How can a small protein cover exposed hydrophobic side chains while also satisfying the polar groups around them? That is the problem at this site on a DUF4402 domain-containing protein, where strands display phenylalanine, methionine and valine beside free backbone groups and a loop of serine and glutamine.

Target: MMALAVCACFHSTQGIAKERATAQARAEAIVVAPLSFFKVDDLDFARFIAGTTSGTIVMSPSGARAATGGVRLAGSAGTPARFAGFGRYNQVVSIAISNTSVRLTRVGGTETMRLDTFVIGSTPEAQLTTSPLAFRIASQSGMFNFPVGATLRVSARQAPGAYRGSFSVTLQYQ

Starting 80-residue minibinder: MSDDDDNEAEIEINIIYKKKNPDKMLVQFRLNGGPWIEIEAPADRDDRENDIRKAMFLSAQYAEERGYYHFYFQAEVIEE

Predicted complex (target, then binder):
């Protein structure tokens, strides 16, 4: 009785004069969004030591870190960014990054490091730019997810501390 | 035969925030009235909407591995 009354009340939008007992209704939410997209993991380069010469840290979409120049990696591995979403099975989605270069700023300071060269963990890997890159939603459920790596540029004698910033990725159906 | 009903999952989700684990959330979910399943996931409590969407994704991943590909979500946030 309760389930039947819930369904009937939800489908009856016309307020025609009938005297009826109130029926309990369950809220039903159907997530059939045309394209839903959100962050799963932040991009985290973890700890490293800057040297007397400049260098880089390359975070692959697979999570491997590689240092160049004066930079030495320390501690545990970092994490590539990961995004996920829901869309329509078998549709093509284009992906782009809003800015191909962003700055991380030292917490409590003004020092920065540049973050650029964003790479999506597609097969094969591809660089994300402002020019849209296409991929097909291959899962019958419409679910998708992908990692994103990037390159962090570390100055000689980079001031120690925690550095933070943000980057934006845009998806849309083609 | 009715193919659509066999591949649908009603996913009920409880997202539990515990004070002693501020960087985590517990995601308790069940499919179609079945047994409750619990996982722990990273959380950003300043971005509750993102946490909810992540919980939906994780539970849907579990469901997809079991042959479901149409999902209906009901989520509740619980602070302990």

Every structure here is computed, and each verdict rests on a predicted interface score rather than a measured affinity. All edits are to the binder, and each mutant is compared with the parent sequence, the best design so far.

## Mutant 1

His70, on binder strand 4, has no steady hold on the target. Does His70Gly matter?

Prediction: The mutant scores below the parent sequence. Gly70 makes no steady contact either, and the binder shifts. Glycine's flexibility may unsettle the strand.

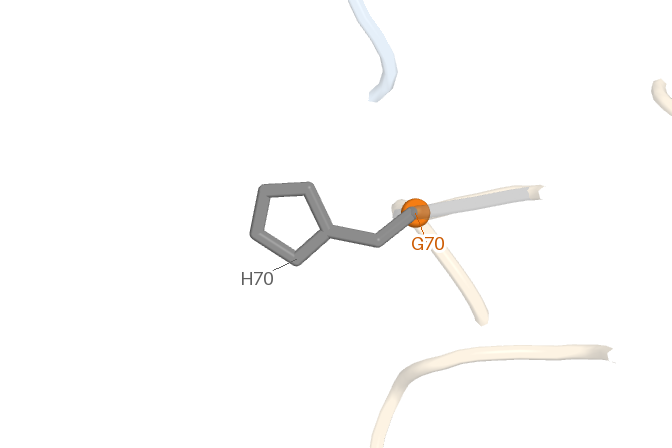
His70Gly, with the old binder overlaid on the new pose, shows the old residue in gray and the new in orange; target residues, elsewhere blue, are too distant to appear. Only one of the repeated predictions is pictured each time, with dashes for its possible hydrogen bonds; the description keeps to bonds found in a majority of the models.

## Mutant 2

On the binder helix, Glu64 hydrogen-bonds to target Ser139 and Ser141 and rests against Ser141 and Met143. What does Glu64Arg do?

Prediction: It is expected to hurt. No reliable binding arrangement emerges, perhaps because arginine is longer and cannot accept the serines' hydrogen bonds.

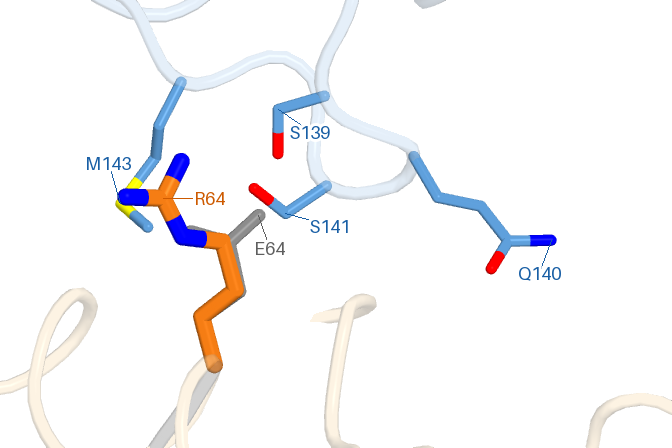
Glu64Arg is overlaid on the parent pose beside target Ser139, Gln140, Ser141 and Met143.

## Mutant 3

Binder Phe57 covers target Phe38, Ala84, Phe86, Met143 and Asn145. Along the same helix, Ala60 meets target Phe86 and Met143, and Glu64 bonds to the serines. How does Phe57Asn + Ala60Leu + Glu64Asp fare?

Prediction: It falls far below the parent sequence, with no dependable pose. Ring loss, crowding and a shorter acid could each contribute.

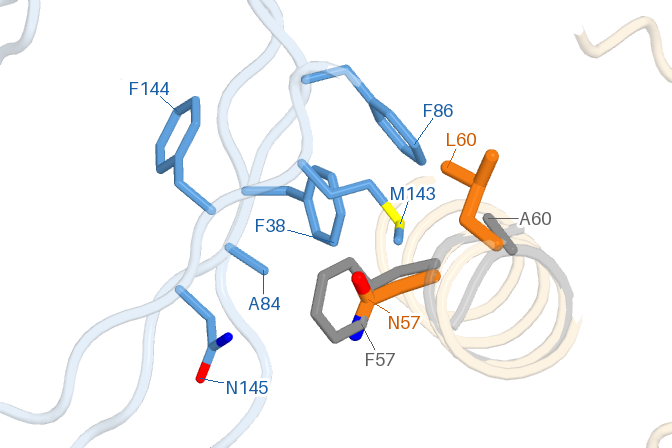
Phe57Asn and Ala60Leu are overlaid on the parent pose near target Phe38, Phe86 and Met143.

## Mutant 4

Pro42 on binder strand 3 lacks steady contacts, helical Gln61 grazes target Met143 and Asn145, and binder loop residue Tyr69 leans on target Gln140 and Ser141. What follows from Pro42Lys + Gln61Met + Tyr69Ile?

Prediction: This mutant scores above the parent sequence and replaces it. In a shifted pose, Met61 settles against target Met143, Ile69 keeps the loop contacts, and Lys42 has no steady partner. Added hydrophobic packing may help, but no edit is tested alone.

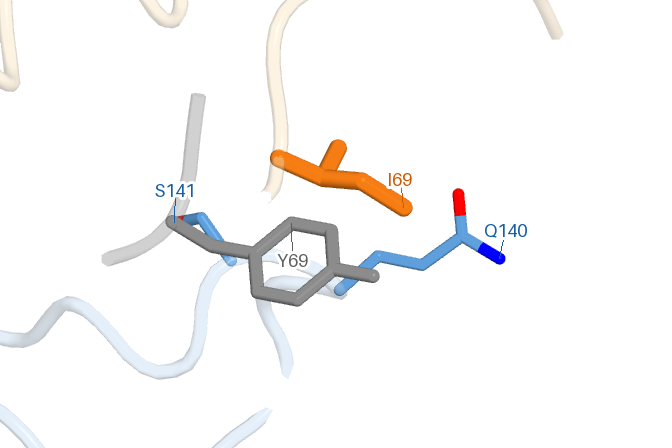
Tyr69Ile appears with target Gln140 and Ser141.

## Mutant 5

Binder Ala60 sits against target Phe86 and Met143. What is the effect of Ala60Val?

Prediction: The edit is expected to hurt. Val60 keeps both partners, but the binder moves. Its Lys54 gains a salt bridge to target Asp41, its Phe57 trades target Phe86 for Val40, and its Phe71 loses target Phe86 and Met143. The branched side chain probably wedges the neighboring rings away.

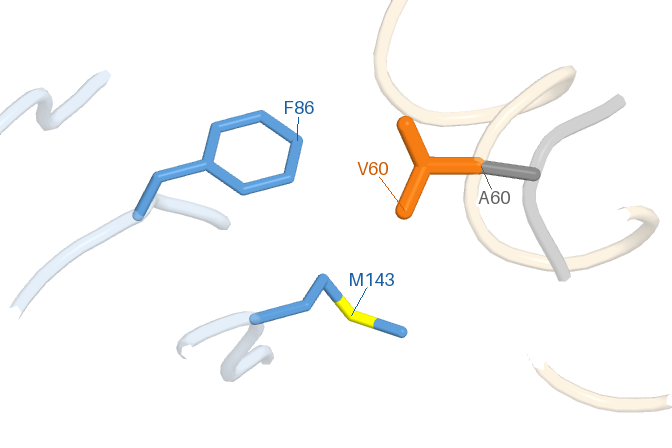
Ala60Val faces target Phe86 and Met143.

## Mutant 6

Glu10 on binder strand 1 now has no steady partner, while Ala60 touches target Phe86 and Met143. Where does Glu10Arg + Ala60Leu land?

Prediction: Far below the parent sequence, and without a trustworthy pose. Crowding at position 60 would fit the valine result, though the charge reversal may also matter.

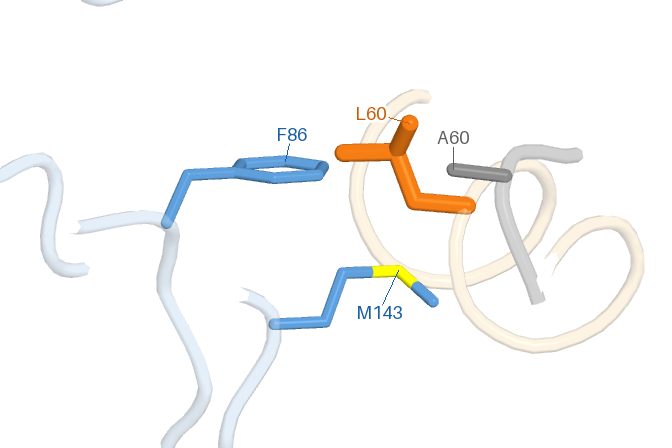
Ala60Leu is overlaid on the parent pose by target Phe86 and Met143.

## Mutant 7

Phe73 on binder strand 4 only brushes target Ala29, Ile30 and Phe86. Does Phe73Trp change the outlook?

Prediction: The score is about level, so Phe73 stays. Tryptophan lies against target Val32 and Phe86, but this extra contact brings no evident benefit.

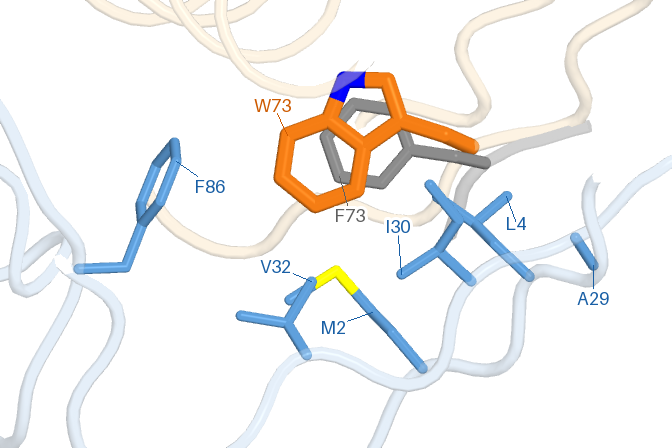
Phe73Trp is shown with target residues including Ala29, Ile30, Val32 and Phe86.

## Mutant 8

Binder Phe57 now contacts target Phe38, Ala84, Phe86, Met143, Phe144 and Asn145. How does Phe57Tyr compare?

Prediction: It roughly ties with the parent sequence and is not kept. The pose shifts, and tyrosine adds a hydrogen bond to target Asn145 while losing Phe144. The bond may only repay the cost of stripping water from the hydroxyl.

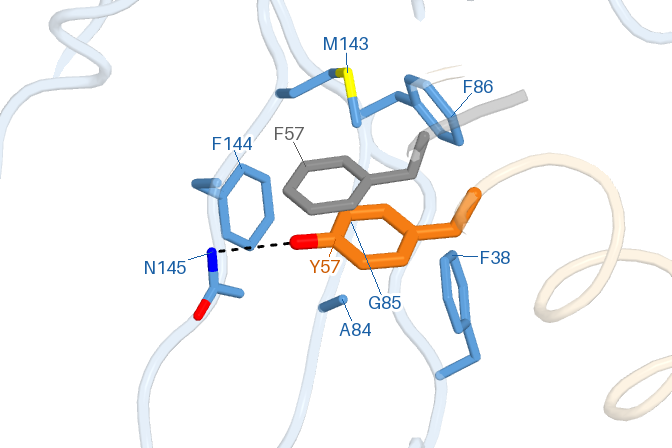
Phe57Tyr sits among target Phe38, Phe86, Met143, Phe144 and Asn145.

## Mutant 9

Met56 on the binder helix lightly touches target Ile30 and Phe86. What comes of Met56Gln?

Prediction: It is expected to help, and joins the parent sequence. Gln56 only skims target Phe86, but the pose adjusts and binder Asn50 gains packing against target Lys39. Glutamine's own contacts do not explain the gain, which may be indirect.

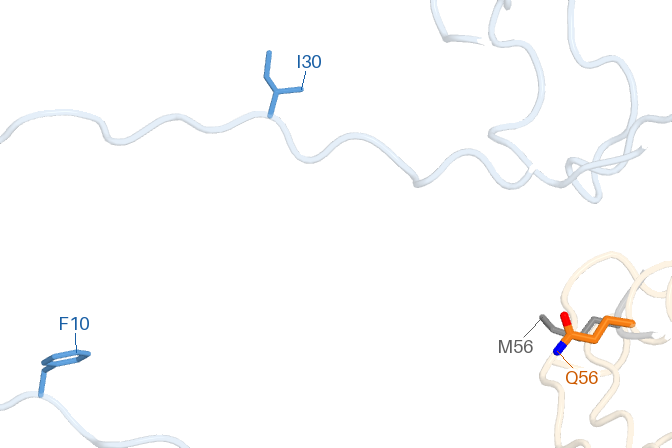
Met56Gln is drawn with target Phe10 and Ile30.

## Mutant 10

Binder Met61 rests on target Met143. What happens with the reversion Met61Gln?

Prediction: The score hardly moves, and Met61 remains. In a shifted pose, glutamine just reaches target Met143 and Asn145. Methionine thus seems dispensable here, hinting that the other edits mattered in mutant 4.

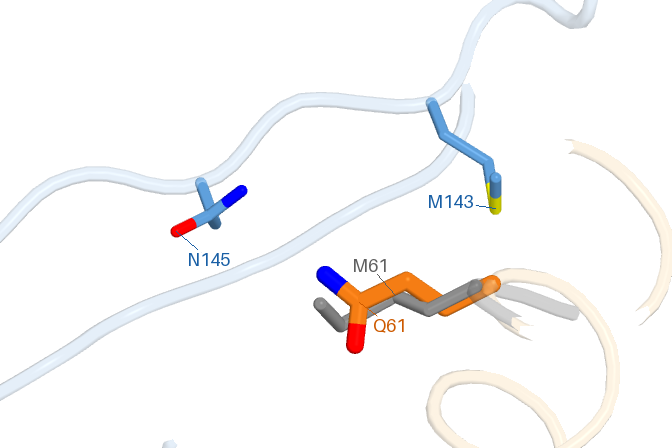
Met61Gln lies beside target Met143 and Asn145.

## Mutant 11

On the binder helix, Arg53 lies against target Phe38, and the binder's Phe57 spans the hydrophobic patch. How does Arg53Ile + Phe57Thr score?

Prediction: Far below the parent sequence, with no convincing placement. Both replacements are smaller and beta-branched, so they may cover less surface and strain the helix.

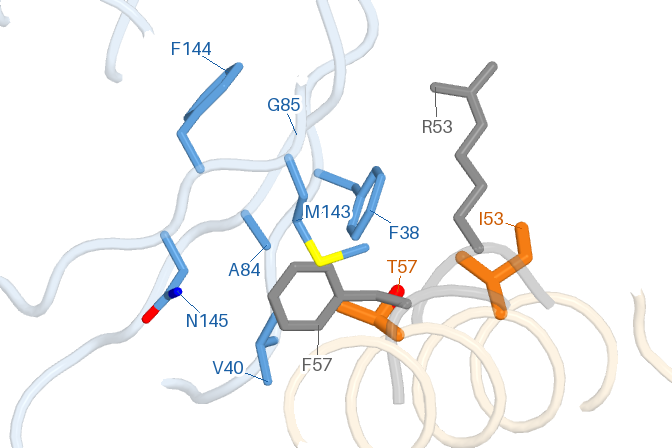
Arg53Ile and Phe57Thr appear near target Phe38, Val40, Ala84 and Met143.

## Mutant 12

Binder Phe57 covers the patch around target Phe86, and binder Ile69 meets target Gln140 and Ser141. What does Phe57Leu + Ile69Met bring?

Prediction: The pair is expected to hurt badly. Leu57 retains only target Phe38, Ala84 and Met143, and Met69 only target Gln140. As the pose changes, binder Ala60 and Phe71 both lose target Met143. Leucine plausibly cannot replace a broad ring, though Met69 may share the blame.

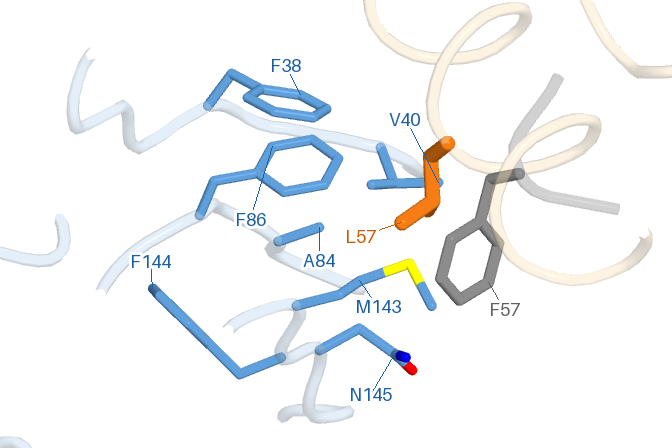
Phe57Leu is shown against target Phe38, Ala84, Phe86, Met143 and Asn145.

## Mutant 13

Binder Arg53 touches target Phe38, while the binder's Lys54 lies along target Val40 and hydrogen-bonds to its backbone. What about Arg53Tyr + Lys54Ile?

Prediction: The score drops far below that of the parent sequence, and the pose is uncertain. Isoleucine's side chain cannot donate a hydrogen bond, and tyrosine may fit poorly where flexible arginine lay.

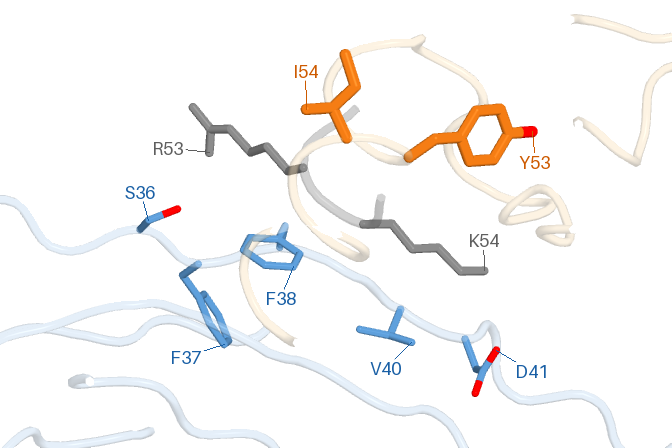
Arg53Tyr and Lys54Ile are overlaid on the parent pose near target Phe38, Val40 and Asp41.

## Mutant 14

Binder loop residue Asp47 has no lasting contact, whereas Arg53 rests on target Phe38. How does Asp47Val + Arg53Pro turn out?

Prediction: It scores far below the parent sequence and yields no reliable complex. Proline probably disturbs the helix as well as removing arginine's packing, although its effect is not isolated.

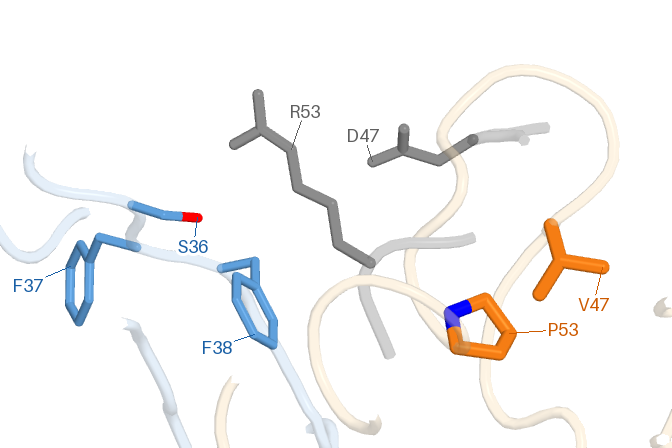
Asp47Val and Arg53Pro are overlaid on the parent pose by target Ser36, Phe37 and Phe38.

## Mutant 15

Binder Glu64 bonds to target Ser139 and Ser141, and Phe71 on binder strand 4 contacts target Phe86, Ser141 and Met143. What results from Glu64Asp + Phe71Tyr?

Prediction: These edits are expected to hurt. Asp64 touches target Met143 but loses both serine bonds, probably for lack of reach, and Tyr71 loses Met143. The shifted binder also gives up packing at its Asn50, Ala60 and Phe73.

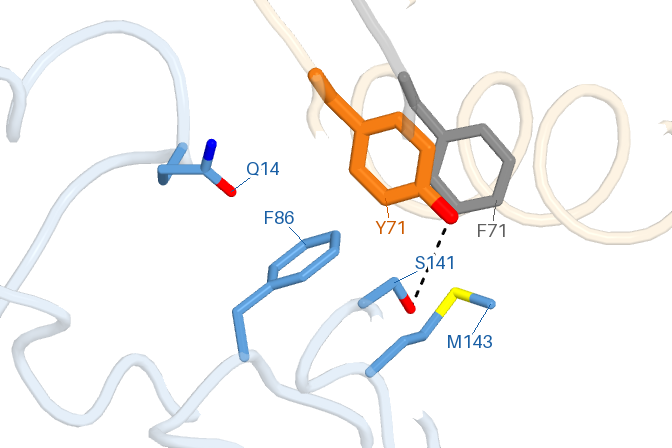
Phe71Tyr appears with target Gln14, Phe86, Ser141 and Met143.

## Mutant 16

Arg45, in a binder loop, has no steady partner, while Phe57 lies across target Phe38, Ala84, Phe86, Met143 and Asn145. Where does Arg45Pro + Phe57Trp rank?

Prediction: It scores above the parent sequence, and both edits carry forward. The pose shifts, with Trp57 keeping all those partners and adding target Val40. The larger ring likely covers the patch better, though proline may also help by stiffening the loop.

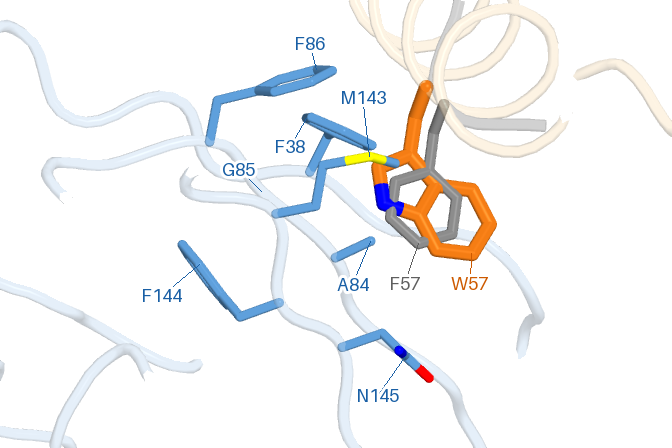
Phe57Trp faces target Phe38, Ala84, Phe86, Met143 and Asn145.

## Mutant 17

Binder helix residues Asn50 and Lys54 hydrogen-bond to the backbones of target Lys39 and Val40 respectively, and binder Glu64 engages the serines. What does Asn50Asp + Lys54Met + Glu64Gln do?

Prediction: It is expected to hurt greatly. Gln64 preserves the serine bonds, but Asp50 merely grazes target Phe38 and Lys39, and Met54 offers only packing against target Phe38 and Val40. Binder Lys42 gains a salt bridge to target Asp41, and binder Trp57 exchanges target Val40 for Gly85 and Phe144. Losing both backbone bonds is the likeliest cause.

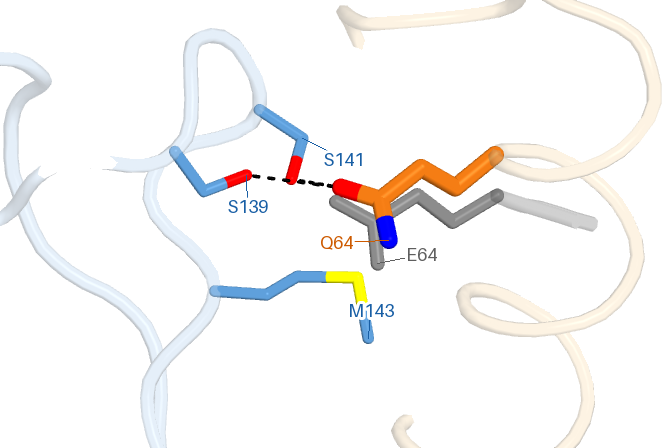
Glu64Gln is drawn beside target Ser139, Ser141 and Met143.

## What the predictions favor

Mutant 16 is the overall best and scores far above the start, with a confidently predicted interface. It carries Pro42Lys + Arg45Pro + Met56Gln + Phe57Trp + Gln61Met + Tyr69Ile.

Final sequence: MSDDDDNEAEIEINIIYKKKNPDKMLVQFRLNGGPWIEIEAKADPDDRENDIRKAQWLSAMYAEERGYIHFYFQAEVIEE

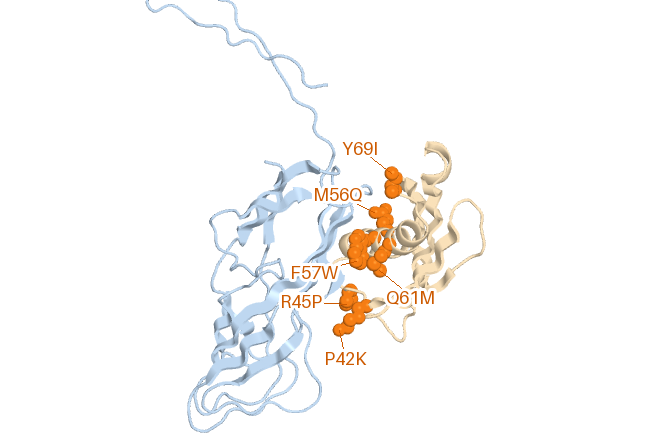
The final complex shows the target in pale blue, the binder in pale orange and side chains changed from the start as orange spheres.

The predictions favor a broad aromatic ring at binder position 57, over target Phe38, Phe86 and Met143, with the binder's small Ala60 and aromatic Phe71 alongside. Binder Arg53 and Ile69 extend the packing, while positions 61 and 73 tolerate the alternatives tried. Glutamine is preferred to methionine at peripheral position 56.

Polar anchors flank this core. At one end, binder Asn50 and Lys54 donate hydrogen bonds to the target backbone. At the other, binder position 64 appears to need an acceptor long enough to reach target Ser139 and Ser141. Although much of the evidence comes from combined edits, the predictions argue against bulk at 60, nonaromatic residues at 57, loss of either anchor, glycine at strand position 70 and proline at helix position 53.